Side-chain changes in a minibinder against a Bacillales DUF2442 protein

The target, a DUF2442 domain-containing protein from Bacillales: MRITSVIPTRNFKLLLVFDMQEYRIVDIRKFLKDDSGLLAEVRDDLELFLQVTLDDIAGTVCWPNGVDFEPALLYQECMDVDFP

The starting binder, 94 residues long: MSSSRSKRRRRLRRRILEIALRNLDDFELFEEEGEEAAEEFYPDDESRLYRKALRVIRKLAEEDDIDPEEVIEIFFRMFDNAYRYVERRREAKQ

Binder helices 3 and 4 lie against target strands bearing the hydrophobic Ile7, Leu15, Tyr23 and Ile25, with Val81 on a nearby loop. The target's Arg10, Asn11, Lys13, Arg29 and Asp82 form a polar rim. All structures and outcomes here are computed predictions, with no binding measured.

1. What Glu70 to Gln with Arg77 to Ala produces is weaker predicted binding. In helix 4, Glu70 rests against target Thr9 and Arg10 and hydrogen-bonds to the latter's backbone, while Arg77 covers target Ile7. The candidate cannot be placed reliably, perhaps for want of the acid or the long side chain.

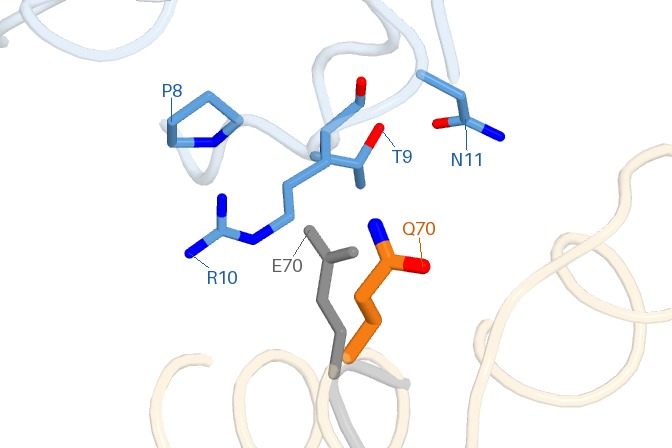
Glu70 to Gln, with the old side chain gray, the new one orange, and target residues including Thr9 and Arg10 blue. In every panel, a dashed line is a polar contact in that particular model; only those that persist from model to model count as bonds in the text.

2. Predicted binding after Arg55 to Gln and Leu60 to Ile is reduced. In helix 3, Arg55 only grazes the target, whereas Leu60 sits against target Thr9 and Lys13. No dependable pose emerges. Isoleucine branches nearer the backbone and may fit less well, though either change could be responsible.

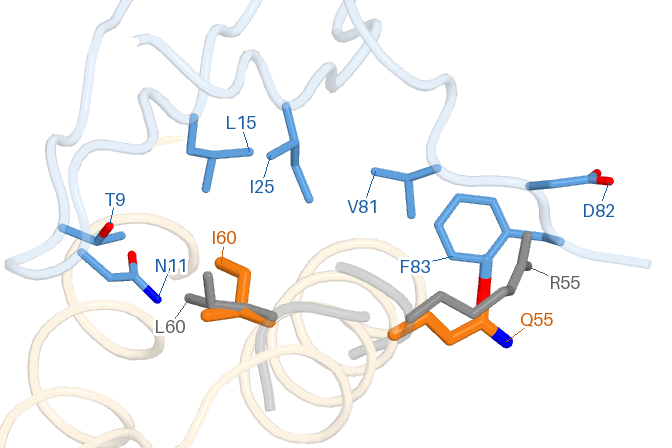
Leu60 to Ile and Arg55 to Gln, with target Thr9, Ile25, Val81 and Asp82.

3. The model says Asp65 to Tyr with Met78 to Arg greatly weakens the interface. Asp65, in the loop between the binding helices, hydrogen-bonds to target Asn11 and pairs with target Arg29. Met78, in helix 4, lies on target Leu15 and Tyr23. The candidate's placement is uncertain, but removing a salt bridge and pushing charge into a hydrophobic patch are both plausible costs.

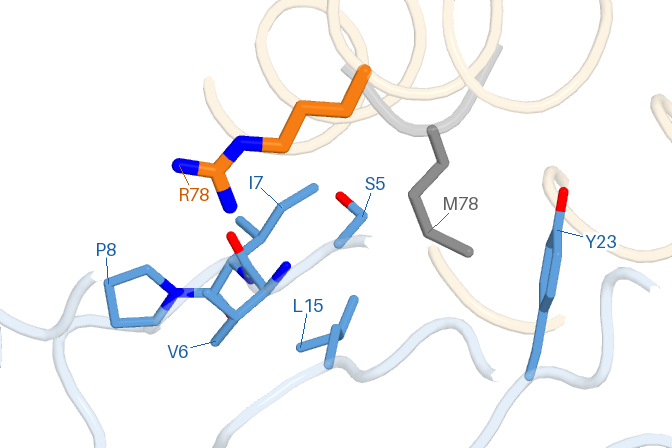
Met78 to Arg, laid onto the earlier pose, near target Ile7, Leu15 and Tyr23.

4. With Lys59 to Met and Tyr85 to Leu installed, the binder is expected to bind about equally well. Position 59 in helix 3 keeps target Val81 and adds Ile25, while position 85 in helix 4 trades target Gln21 for Val17 and Met20. The extra hydrophobic contact brings no clear benefit, and neither change is kept.

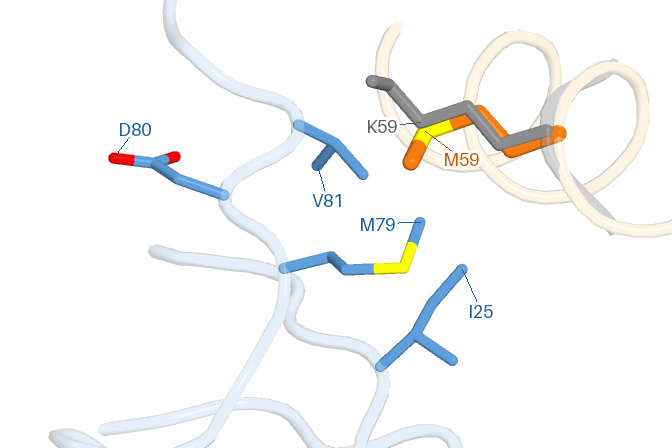
Lys59 to Met beside target Ile25 and Val81.

5. Glu63 to Met with Met78 to Gly is predicted to be strongly affinity-lowering. Glu63, in helix 3, forms a salt bridge with target Lys13, which methionine cannot do. Glycine removes the side chain covering target Leu15 and Tyr23 and may loosen helix 4. Without a trustworthy pose, these causes remain inferences.

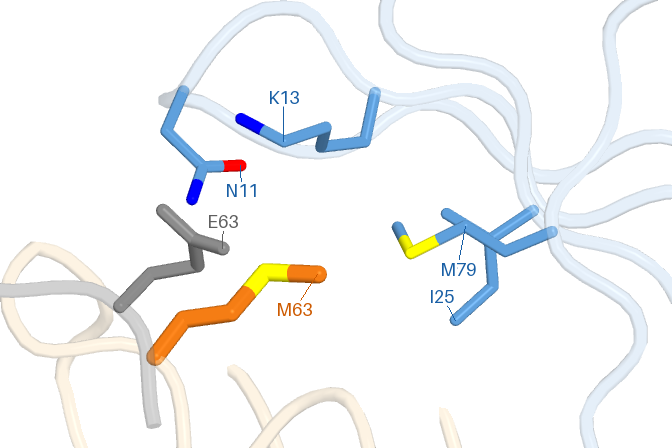
Glu63 to Met near target Lys13, Ile25 and Met79.

6. Under Arg55 to Pro and Arg89 to Leu, computed affinity goes down sharply. Arg55 merely brushes target Val81 and Asp82, and Arg89 in helix 4 has no lasting partner, yet the candidate finds no convincing position. Proline lacks the backbone hydrogen a helix needs and may distort helix 3.

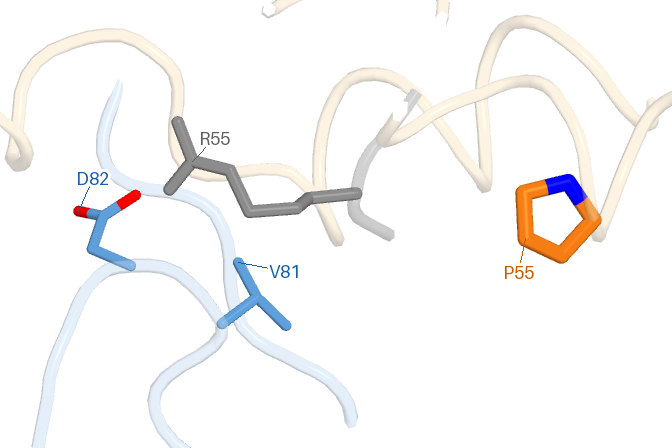
Arg55 to Pro, laid onto the earlier pose, beside target Val81 and Asp82.

7. What Val56 to Ala with Glu63 to Met produces is essentially unaltered predicted binding. In helix 3, the smaller Ala56 keeps target Leu15 and Val81 but loses Tyr23 and Ile25. Met63 gives up the salt bridge and nestles against target Lys13, Ile25 and Met79. Gains and losses may cancel, and the starting design stays.

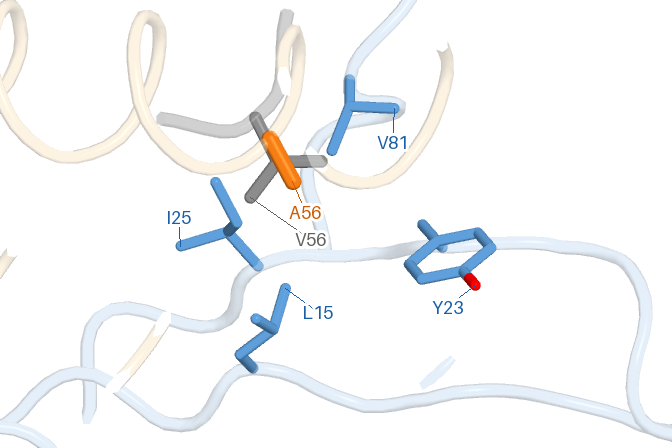
Val56 to Ala among target Leu15, Tyr23, Ile25 and Val81.

8. Predicted binding after Glu63 to Met and Asp65 to Pro is improved. Met63 lies against target Lys13 and Ile25, and Pro65 hydrogen-bonds to target Asn11 through its backbone. Both positions lose their salt bridges. Elsewhere, binder Arg55 pairs with target Asp82 and binder Lys59 bonds to the backbone of target Phe83, although binder Val56 loses some packing. Hydrophobic cover and a stiffer loop may both help. The pair is carried forward as the best design so far.

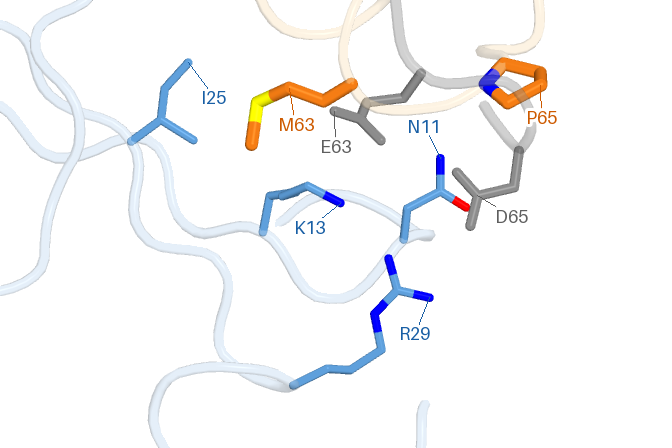
Glu63 to Met and Asp65 to Pro, with target Asn11, Lys13, Ile25 and Arg29.

9. The model says Lys59 to Gln with Asn81 to Tyr weakens the interface. Gln59 still touches target Ile25 but drops the bond to target Phe83. In helix 4, the bulky Tyr81 leaves a hydrogen bond with target Ser5 for contacts with target Val17 and Gln21. That helix may shift, since binder Tyr85 and Arg88 lose target Thr4 and Asp56, their partners in the best design so far.

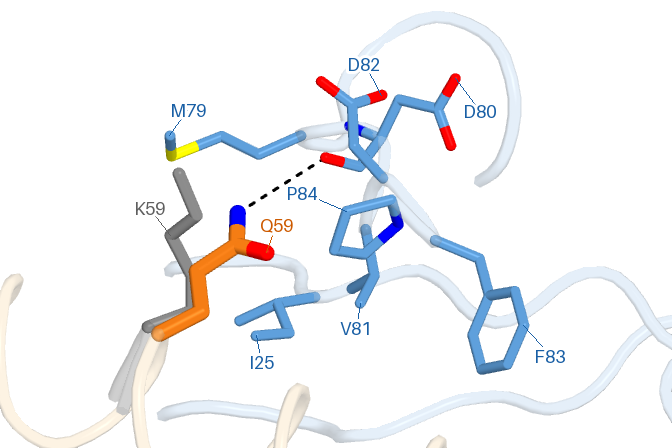
Lys59 to Gln near target Ile25, Val81 and Phe83.

10. With Arg8 to Lys and Ile74 to Val installed, the design is expected to be an inferior binder. Position 8 in helix 1 has no stable target contact either way. In helix 4, Val74 meets target Ile7, which Ile74 only skims, but the binder's links to target Phe83, Thr4 and Asp56 disappear. Binder Asp64 also nears the like-charged target Asp27, so the cost may be indirect.

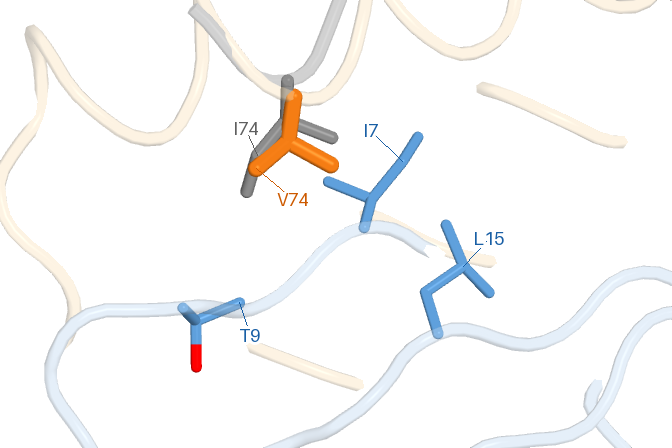
Ile74 to Val beside target Ile7, Thr9 and Leu15.

11. Glu70 to Arg with Ile74 to Phe is modelled as strongly affinity-lowering. No reliable complex results. Arginine replaces an acid beside target Arg10 and may be repelled, while a phenyl ring may crowd target Ile7, Thr9 and Leu15, which isoleucine just reaches.

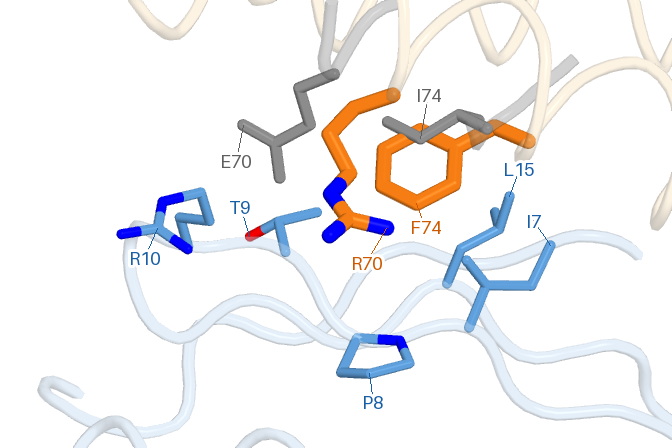
Ile74 to Phe and Glu70 to Arg, with target Ile7, Thr9, Arg10 and Leu15.

12. Under Glu70 to Gln and Arg77 to Lys, predicted affinity goes down. Gln70 retains the bond to target Arg10's backbone but leaves target Thr9, and Lys77 still covers target Ile7. The links to target Thr4 and Asp56 are lost. As in candidate 1, the acid may matter, but position 77 changes both times.

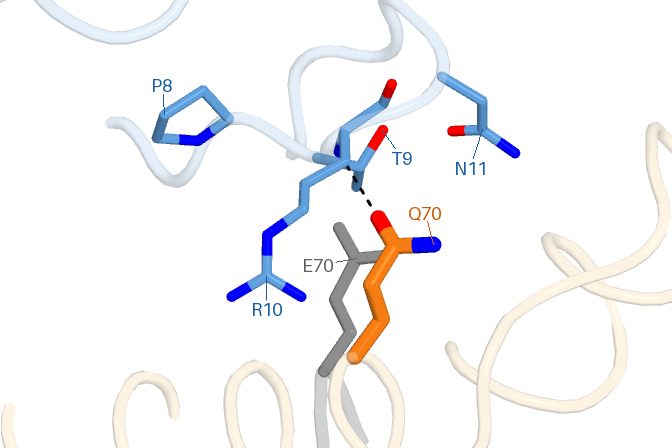
Glu70 to Gln beside target Thr9, Arg10 and Asn11.

13. What Lys52 to Arg with Val56 to Ala produces is weaker modelled binding. In helix 3, Arg52 stays on target Tyr23 but exchanges the salt bridge with target Asp82 for a bond to target Gln21's backbone. Ala56 keeps target Leu15 and loses Val81. Either loss could contribute, as could the broken links to target Thr4 and Asp56.

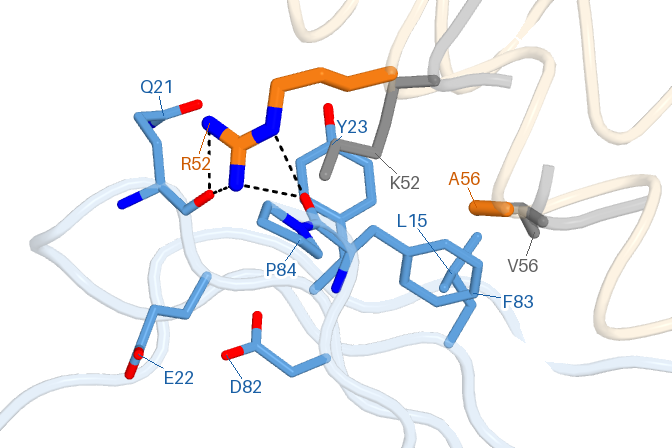
Lys52 to Arg and Val56 to Ala, with target Leu15, Gln21, Tyr23 and Asp82.

14. Predicted binding after Leu21 to Arg and Phe27 to Pro is greatly improved. These positions, in helices 1 and 2, have no persistent target contact before or after. Binder Arg55 settles onto target Val81 and binder Ile74 onto target Ile7, but that hardly explains so large a gain. An effect on the binder's own fold is possible. Both changes join the best design so far.

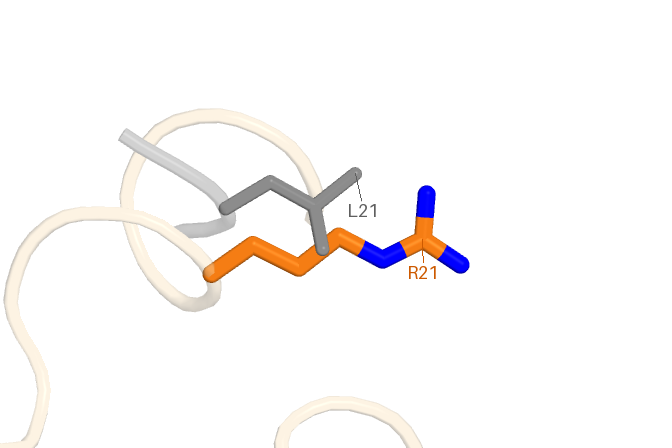
Leu21 to Arg, with the old binder laid onto the new pose and no target residue close enough to draw.

15. The model says Val56 to Ala with Asn81 to Pro severely weakens the interface. Ala56 retains target Leu15 and Val81, whereas Pro81 forfeits the hydrogen bond to target Ser5. Binder Ile74 and Tyr85 also lose their packing, which suggests that proline disturbs helix 4, though it is not tested alone.

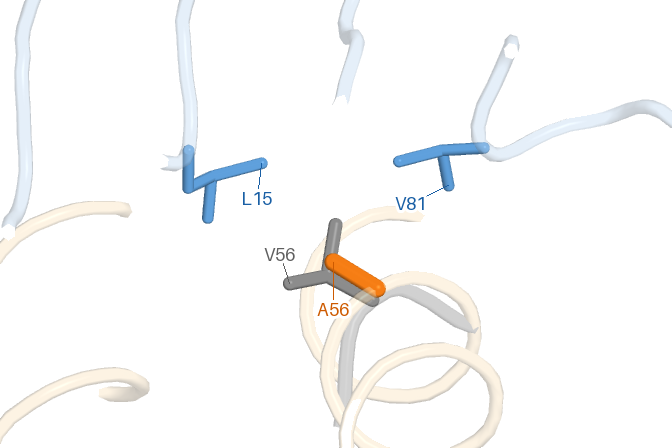
Val56 to Ala beside target Leu15 and Val81.

16. With Ile74 to Val and Phe79 to Leu installed, the binder is predicted to bind less well. The shorter Val74 now only grazes target Ile7, where isoleucine sits snugly. Valine does reach that residue in candidate 10, which also fares worse, so lost reach is at most a partial explanation. Position 79 in helix 4 has no regular target partner in either form.

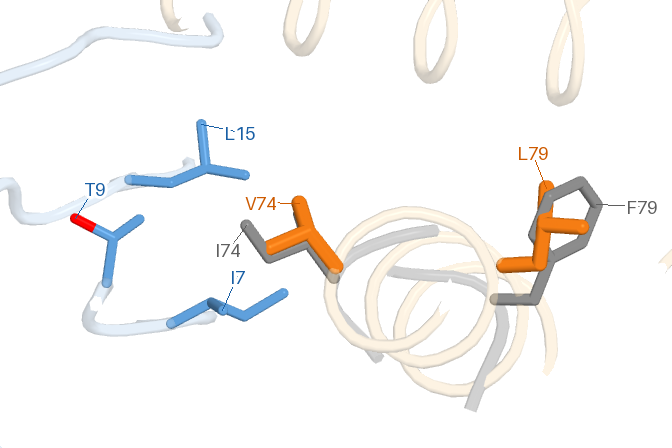
Ile74 to Val and Phe79 to Leu, with target Ile7, Thr9 and Leu15.

The best design overall is candidate 14, predicted to bind far better than the start. It carries Leu21 to Arg, Phe27 to Pro, Glu63 to Met and Asp65 to Pro.

Its sequence: MSSSRSKRRRRLRRRILEIARRNLDDPELFEEEGEEAAEEFYPDDESRLYRKALRVIRKLAEMDPIDPEEVIEIFFRMFDNAYRYVERRREAKQ

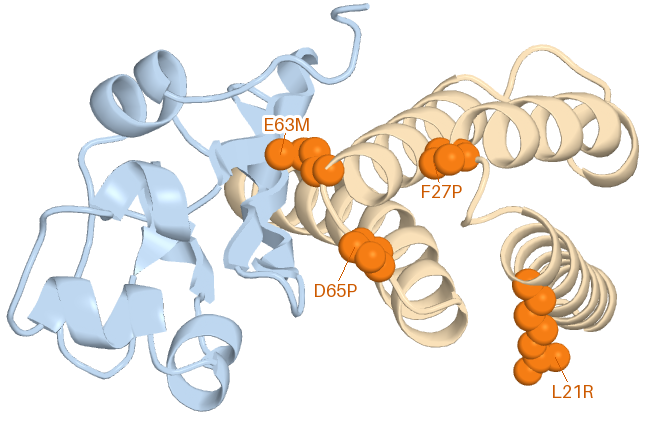
The final complex, with the target pale blue, the binder pale orange, and side chains that differ from the start as orange spheres.

The predictions favor a hydrophobic center, with binder Val56, Leu60, Met63, Ile74 and Met78 covering target Ile7, Leu15, Tyr23, Ile25 and Val81. Around it they favor matched polar groups: binder acids at 70 and 73 beside target Arg10, binder Asp64 against target Lys13 and Arg29, and binder Lys52 and Arg88 opposite target Asp82 and Asp56. They also favor keeping the small, polar Asn81 by target Ser5, and the long Lys59 and Arg77 by target Phe83 and Ile7.

Candidates are predicted to fare worst with proline within helix 3 or 4, arginine or glycine at 78, or positive charge at 70 combined with bulk at 74. Binder Pro65 in the loop, and Arg21 and Pro27 outside the interface, belong to the favored design. Every change is tested in a pair, so preferences at single positions remain inferences.